User: How can a small protein grip a surface where greasy side chains lie beside charged ones? It has to cover the former without stranding the latter away from water. The target is the bacterial ribonuclease VapC, and the binder is an 89-residue minibinder.

Target: MARRTAAGPRRRFSRYSGRSRQTGRYSVSAYLLDTNIISDLVRNPSGPCARRIERIDPGDLCTSIIVAAELRYGCAKKGSAKLLNRVESVLAFVPVLPLDIPADCEYGGIRAELEAAGQTIGMNDLLIAAHAYTLKATLVTNNTREFMRIRGLKVENWLEDGT

Starting binder: SLRNILLLMMIEDIENGDNEEIVYDFFENFGVDDEEVEIIREKIGENDEAILEVAKELYEKHGLDEEEFYIMYAGLVAFRKYLKSEEEN

Here is the predicted structure of the unmutated complex.
């Protein structure tokens, strides 16, 4: 086992170089990958999510610290060394972004709006949505019906063929 | 790169042998169509030494860079291992 964190051989890449695509029509928008999308990548490396990634600039991909937490919990619960190795490999190249201000404001607003409409959403999903909204990123998820309830959030599903 | 990580996962799945379709998906990433995969299967199916020759042919034909060549070579090795396990059953 390497040292770990910033000093480990494969983990010395703490720098996120792809975040700087801020010019032209590429703006600050990115694709923020939800838990079920990264799960598909590691379980189906030739699947639909993987095929979509072929056409996307690697610098436009990111995920949330909340998603990383869910993935690592799933690995710890399952106890699969293969799954853990695959998840850690993907997270080494898909930047895991901190949940930072003003996501707290966006969370509050989104939650209040959904509750007023009687439309509940899971607490982790709500944090992920607030994260993507704050970043002005497109949230990529298989759970589009829940997330489409959030006005102004861009949502895509890379697991569906447009039905 | 993320793409290369996914290709390595495909290589692992080829070795595990549950779904031959992933072999075609792997090679498609290099511009190798199903018909060419069948030719590759025949060339490497009985001869470990053919792997390097096939890798060199694919490198030239499909304009691979050096990193792609090594991943392609690893994929051919995995495919050969899969074919040997099929012969033993």
């Amino acid at each position: 086992m390497a040292r770990r964190t910033a000093a480990g051989p494969r983990r010395r890449f703490s720098r996120y170089s792809g975040r700087s695509r801020q010019t032209g029509r590429y703006s600050v928008s990115a694709y923020l990958l939800d838990t079920n999308i990264i799960s598909d990548l590691v379980r189906n490396p030739s699947g639909p999510c993987a095929r979509r990634i072929e056409r996307i600039d690697p610098g436009d991909l990111c995920t949330s610290i909340i998603v990383a937490a869910e993935l690592r919990y799933g690995c710890a619960k399952k106890g699969s060394a293969k799954l853990l190795n695959r998840v850690e490999s993907v997270l080494a190249f898909v930047p895991v972004l901190p949940l930072d201000i003003p996501a707290d404001c966006e969370y509050g607003g989104i939650r209040a709006e959904l509750e007023a409409a009687g439309q509940t959403i899971g607490m982790n999903d709500l944090l992920i949505a607030a994260h993507a909204y704050t970043l002005k990123a497109t949230l990529v998820t298989n759970n589009t019906r829940e997330f489409m309830r959030i006005r102004g959030l861009k949502v895509e599903n890379w697991l569906e063929d447009g039905t | 790169s993320l793409r290369n990580i996914l290709l390595l996962m495909m290589i692992e799945d080829i070795e595990n042998g549950d779904n031959e379709e992933i072999v075609y998906d792997f090679f498609e990433n290099f511009g190798v169509d199903d018909e060419e995969v069948e030719i590759i299967r025949e060339k490497i199916g009985e001869n470990d030494e053919a792997i390097l020759e096939v890798a060199k042919e694919l490198y030239e034909k499909h304009g691979l860079d050096e990193e792609e060549f090594y991943i392609m070579y690893a994929g051919l090795v995995a495919f050969r291992k899969y074919l040997k396990s099929e012969e033993e059953n």

Expert: Every structure and outcome discussed here is computed, so nothing said about binding is a measurement.

The binder starts out touching the target mainly through its first helix. Binder L2 lies against target I53, V90 and V94, binder I5 against target S89 and F93, and binder L6 against target L41, P45 and A50. Binder M9 and M10 gather around target P45, while binder E12 and D13 meet the positive charges of target K82 and R86. From the second helix, binder D25 hydrogen-bonds to target S46.

Each candidate is made from, and compared with, the best design so far, called the parent sequence.

User: What happens with S1R+M9Y+E12Y?

Expert: This candidate is far less likely to bind, by the model. In the parent sequence, binder S1 grazes target F93, M9 touches target V42, P45 and R86, and E12 forms a salt bridge with target R86. The candidate has no reliable placement. Bulky rings and a lost negative charge are plausible causes, but the edits cannot be separated.

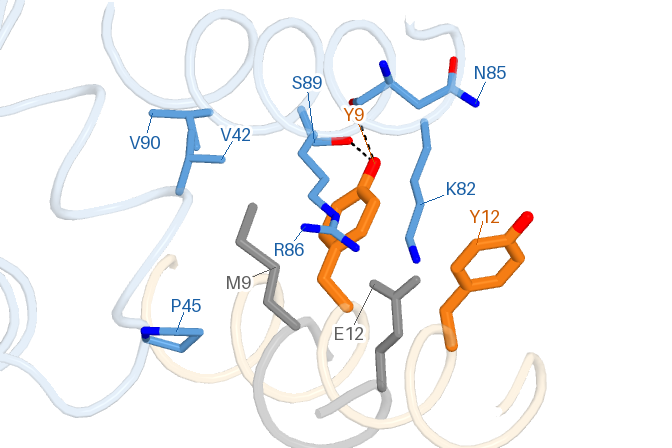
Binder edits M9Y+E12Y near target V42, P45, K82 and R86, with old side chains gray, new ones orange and target residues blue. Only one of the repeated predictions is pictured each time, with dashes for its possible hydrogen bonds; the text counts only contacts that most of the models share.

User: And L2I?

Expert: It is predicted to be strongly deleterious. Isoleucine keeps target I53 and V90 but loses V94, and binder I5 leaves target S89. A new salt bridge from binder D18 to target K82 does not compensate. Isoleucine is as large as leucine but branches nearer the backbone, so shape probably matters here.

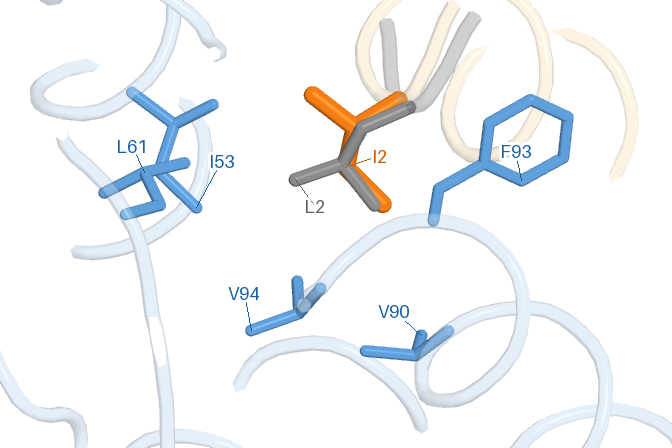
Binder edit L2I beside target I53, V90 and V94.

User: What about I5S?

Expert: Binding becomes much less likely, by the model. Isoleucine rests on target S89 and F93, whereas with serine no dependable complex emerges. A small hydroxyl side chain is presumably poor cover for an aromatic ring.

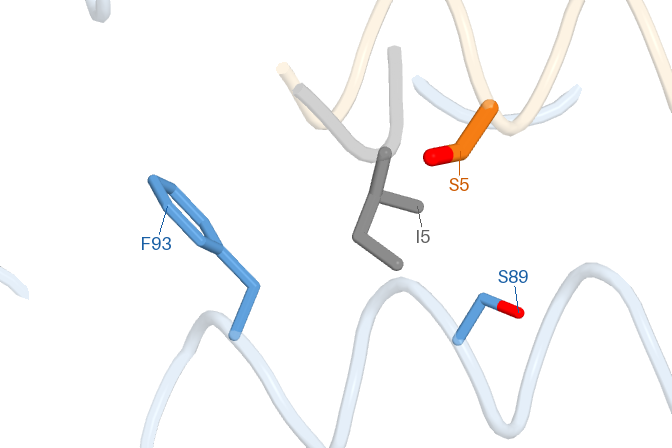
Binder edit I5S with target S89 and F93.

User: How does N16D fare?

Expert: The edit is predicted to be beneficial, and it joins the parent sequence. Asparagine, further along the first helix, only brushes target K82, while aspartate forms a salt bridge with it. The two are nearly the same size, which points to charge as the reason.

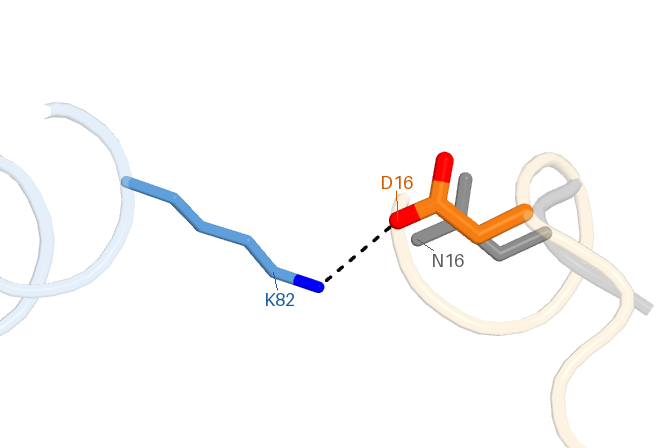
Binder edit N16D next to target K82.

User: What does L6E+D16Q do?

Expert: The pair is predicted to be highly deleterious. Binder L6 had covered target L41, P45 and A50, and D16 had paired with target K82, but the candidate's position is uncertain. Putting a charge on a nonpolar patch could hurt, as could removing one beside the lysine.

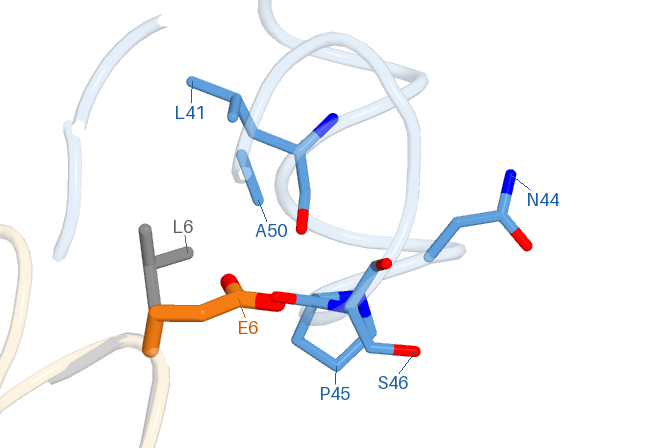
Binder edit L6E near target L41, P45 and A50, with the candidate laid onto the earlier design's pose.

User: And L6Y?

Expert: By the model, this candidate is far less likely to bind. Leucine's fit against target L41, P45 and A50 gives way to no trustworthy arrangement. Tyrosine may be too large or too polar for that space.

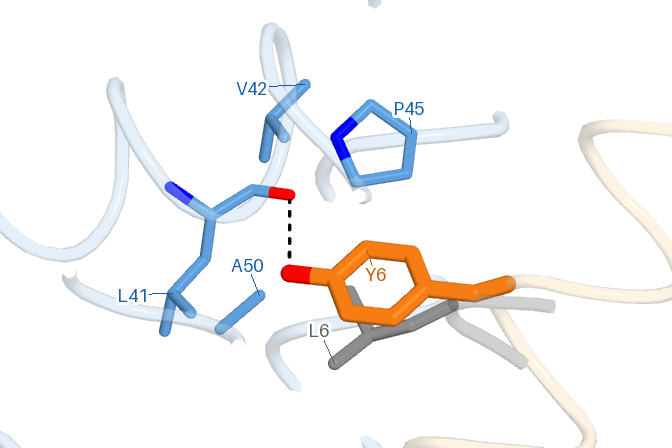
Binder edit L6Y among target L41, V42, P45 and A50.

User: What comes of L2G?

Expert: A strongly deleterious effect is predicted. Leucine lies on target I53 and V90, while glycine only skims target F93. The binder shifts, and its L6 trades target L41 for F93. This suggests that the leucine side chain anchors the start of the helix.

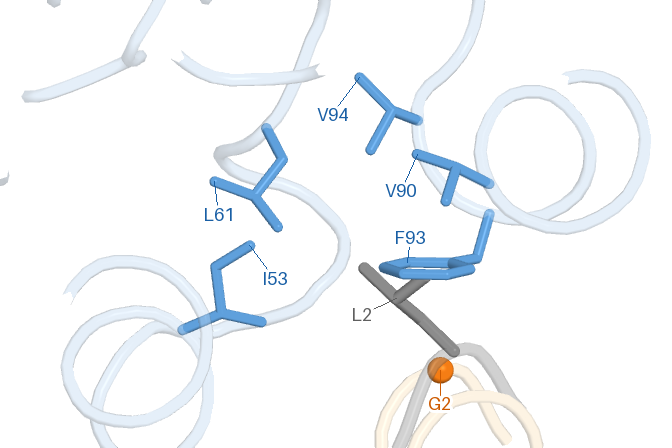
Binder edit L2G facing target I53, V90 and F93.

User: How about I5F+E12Q?

Expert: Together they make binding much less likely, by the model. Binder I5 had touched target F93, and E12 had bridged to target R86, but the new contacts cannot be read with confidence. The ring may crowd the interface, and neutral glutamine cannot form a salt bridge. Either could be responsible.

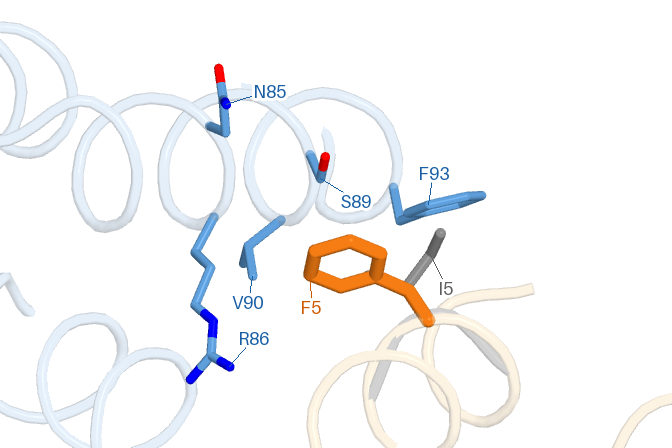
Binder edit I5F near target S89, V90 and F93.

User: What is the result of S1Y+E12W?

Expert: It is predicted to be severely deleterious. Large aromatics replace binder S1, which hardly reaches target F93, and E12, which lies along target K82 and pairs with R86. No convincing bound arrangement remains. Losing the acid is a reasonable suspect, though it is not tested alone.

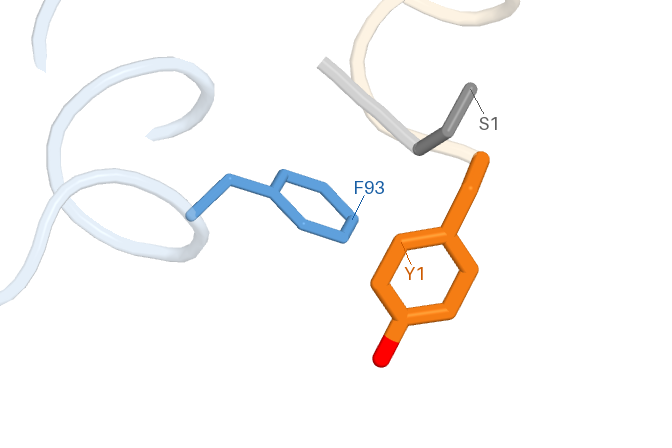
Binder edit S1Y beside target F93, with the candidate laid onto the earlier design's pose.

User: And I5V+L6I+E21N?

Expert: This candidate is more likely to bind, by the model, and becomes the parent sequence. Where binder I5 touched target F93, valine reaches S89 and V90 too. Binder I6 keeps target L41 and P45 but gives up A50, and binder position 21 has no lasting contact before or after. Elsewhere, binder L2 gains target F93 and V94, and binder I22 meets target S46. The helix may seat more snugly, though no single edit can take the credit.

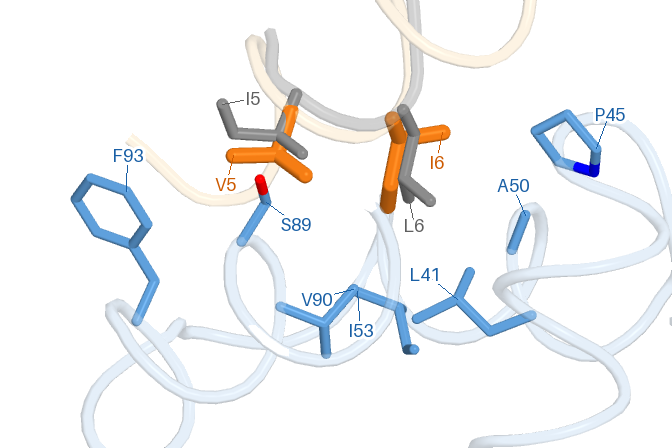
Binder edits I5V+L6I with target L41, P45, S89, V90 and F93.

User: What does V5Q+E12D give?

Expert: The prediction is strongly deleterious. Binder V5 had covered target S89, V90 and F93, and E12 had paired with target R86, but this candidate cannot be placed reliably. Glutamine brings a polar amide to a largely greasy patch, and aspartate keeps the charge with less reach. Both may contribute.

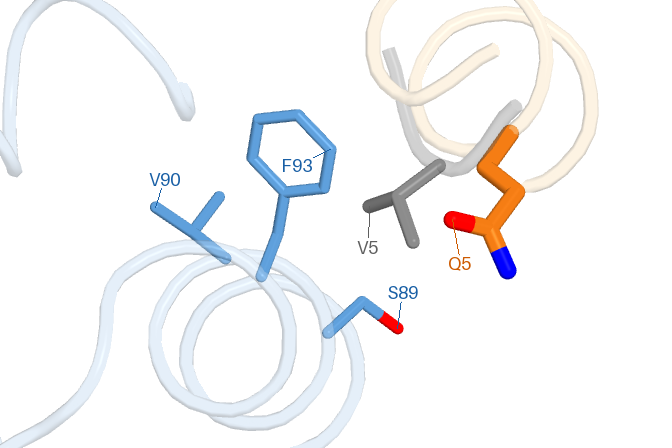
Binder edit V5Q opposite target S89, V90 and F93.

User: How does L2V compare?

Expert: It leaves the design less likely to bind, by the model. Leucine spans target I53, V90, F93 and V94, while valine retains only I53, although binder I6 picks up target A50. Like isoleucine and glycine at this position, valine seems to lack leucine's reach across the patch.

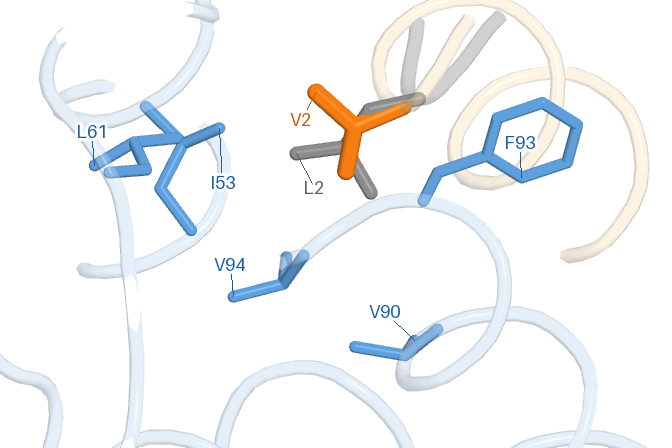
Binder edit L2V with target I53, V90, F93 and V94.

User: What about M9L+M10L+I22M?

Expert: These edits are predicted to be deleterious. At binder position 9, leucine keeps target P45 and R86 but loses L41, V42 and the backbone hydrogen bond to R86. Binder L10 still touches target P45 and S46, while M22 lets go of S46. Binder L2 also loses target V90, and D13 its salt bridge to target K82. Methionine's long, flexible chain may suit position 9, but that edit is not isolated.

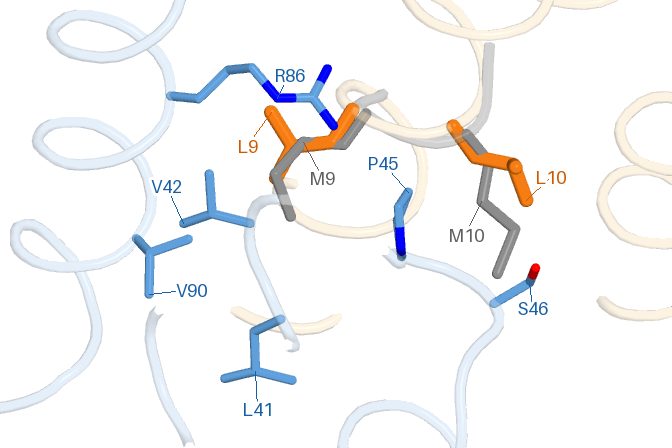
Binder edits M9L+M10L around target L41, V42, P45, S46 and R86.

User: And E28A+N29Q?

Expert: A beneficial effect is predicted, so both edits enter the parent sequence. On the second helix, binder E28 had only grazed target R51, and alanine makes no stable contact. Binder N29 had scarcely reached target E54, whereas glutamine hydrogen-bonds to it. The longer amide is a plausible explanation, though alanine might also help by favoring a helix.

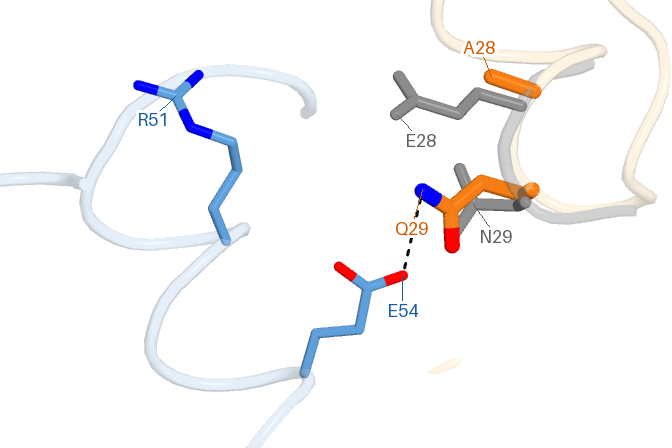
Binder edits E28A+N29Q near target R51 and E54.

User: What happens with I6W?

Expert: The model makes this candidate far less likely to bind. Isoleucine sits on target L41 and P45, and tryptophan yields no credible placement. Taken with L6Y, this suggests there is too little room for a large ring.

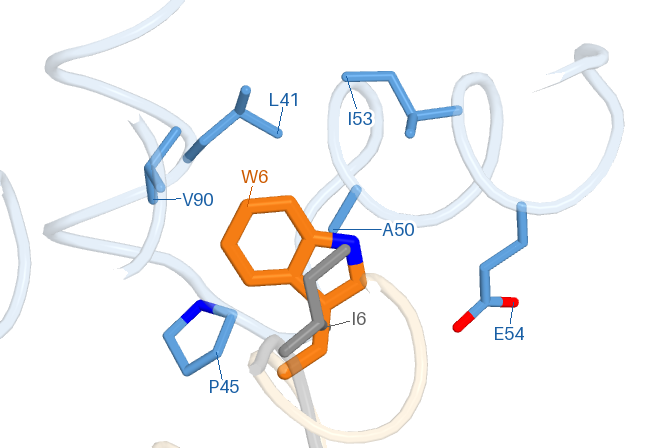
Binder edit I6W among target L41, P45, A50 and I53.

User: How about E35D+E46A?

Expert: The pair is predicted to be neutral, and the parent sequence stays. Binder position 35, in the third helix, and binder position 46, in a loop, have no persistent target contact before or after. The binder shifts on the target, which these contacts do not explain.

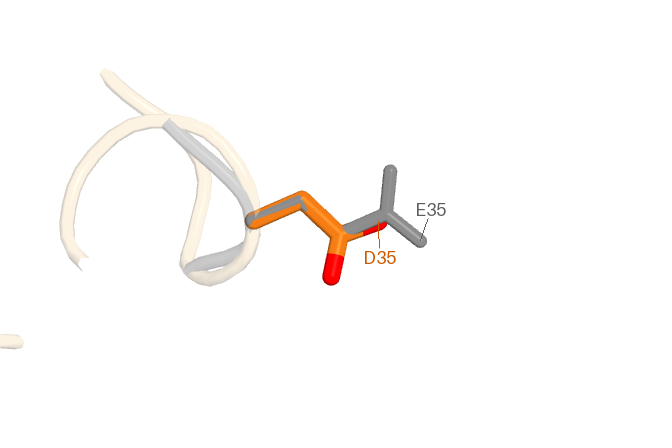
Binder edit E35D, with the old binder laid onto the new pose and no target residue close enough to draw.

User: What does V5L+D13S+D18E do?

Expert: It makes binding less likely, by the model. Binder L5 keeps valine's contacts with target S89, V90 and F93, and E18 keeps the salt bridge to target K82. Binder S13, however, offers only a hydrogen bond to target R86, where aspartate bridged to K82 and R86. Binder L2 loses target V94, while I22 gains target P45. Weaker charge pairing is a likely factor, though the larger leucine could also matter.

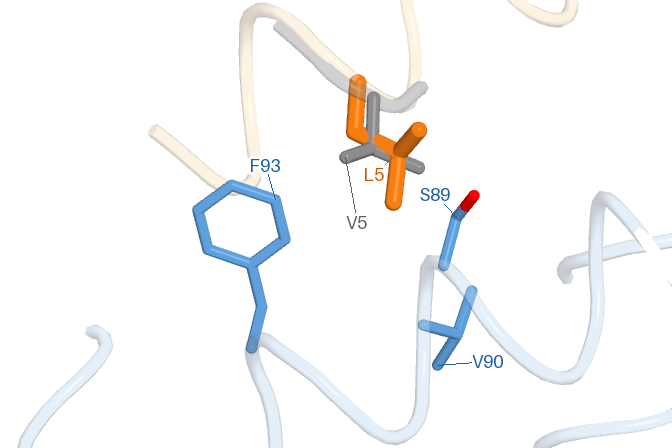
Binder edit V5L against target S89, V90 and F93.

User: And L2M+D16Q+Q29R?

Expert: This combination is predicted to be deleterious. Binder M2 keeps target I53 and F93 and swaps V94 for V90. Binder Q16 turns the salt bridge with target K82 into a hydrogen bond, while R29 does the reverse at target E54. Binder I6 gains target A50 and E54, but V5 loses target V90 and D18 its bridge to target K82. The losses around that lysine may outweigh the gains, though the edits cannot be judged separately.

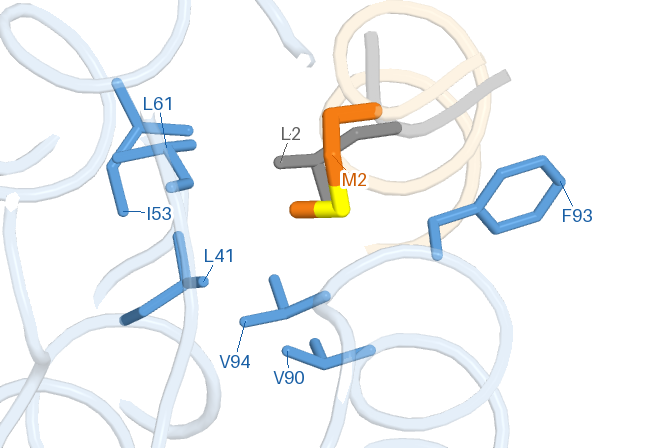
Binder edit L2M beside target I53, V90, F93 and V94.

User: Which design comes out best?

Expert: It is the parent sequence carrying I5V+L6I+N16D+E21N+E28A+N29Q. By the model, it is far more likely to bind than the starting binder, and its interface is predicted with confidence.

Final binder: SLRNVILLMMIEDIEDGDNENIVYDFFAQFGVDDEEVEIIREKIGENDEAILEVAKELYEKHGLDEEEFYIMYAGLVAFRKYLKSEEEN

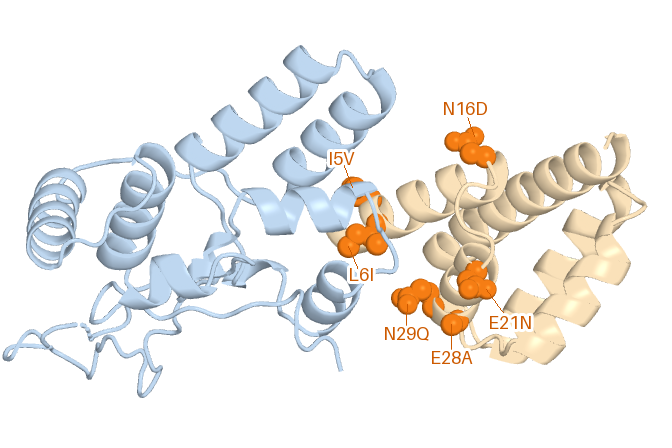
The whole final complex, with the target pale blue, the binder pale orange and side chains that differ from the start as orange spheres.

User: So what does this target want from a binder?

Expert: The predictions favor a helix with closely fitted, nonaromatic hydrophobic side chains. That means leucine at binder position 2 for target I53, F93 and V94, a compact valine at 5 for target S89, V90 and F93, and isoleucine or leucine at 6 for target L41 and P45. Methionines at 9 and 10 extend the cover around target P45.

Beside this patch, they favor acids at binder positions 12, 13, 16 and 18, facing target K82 and R86. The second helix adds hydrogen bonds, from binder D25 to target S46 and from binder Q29 to target E54. The evidence is most direct at positions 2, 5, 6 and 16, where edits are tested alone. The rest comes from combined edits or modelled contacts.

The predictions disfavor short or early-branching side chains at position 2, polar ones at 5 and large rings at 6. Less certainly, they also disfavor giving up the negative charges that face target K82 and R86.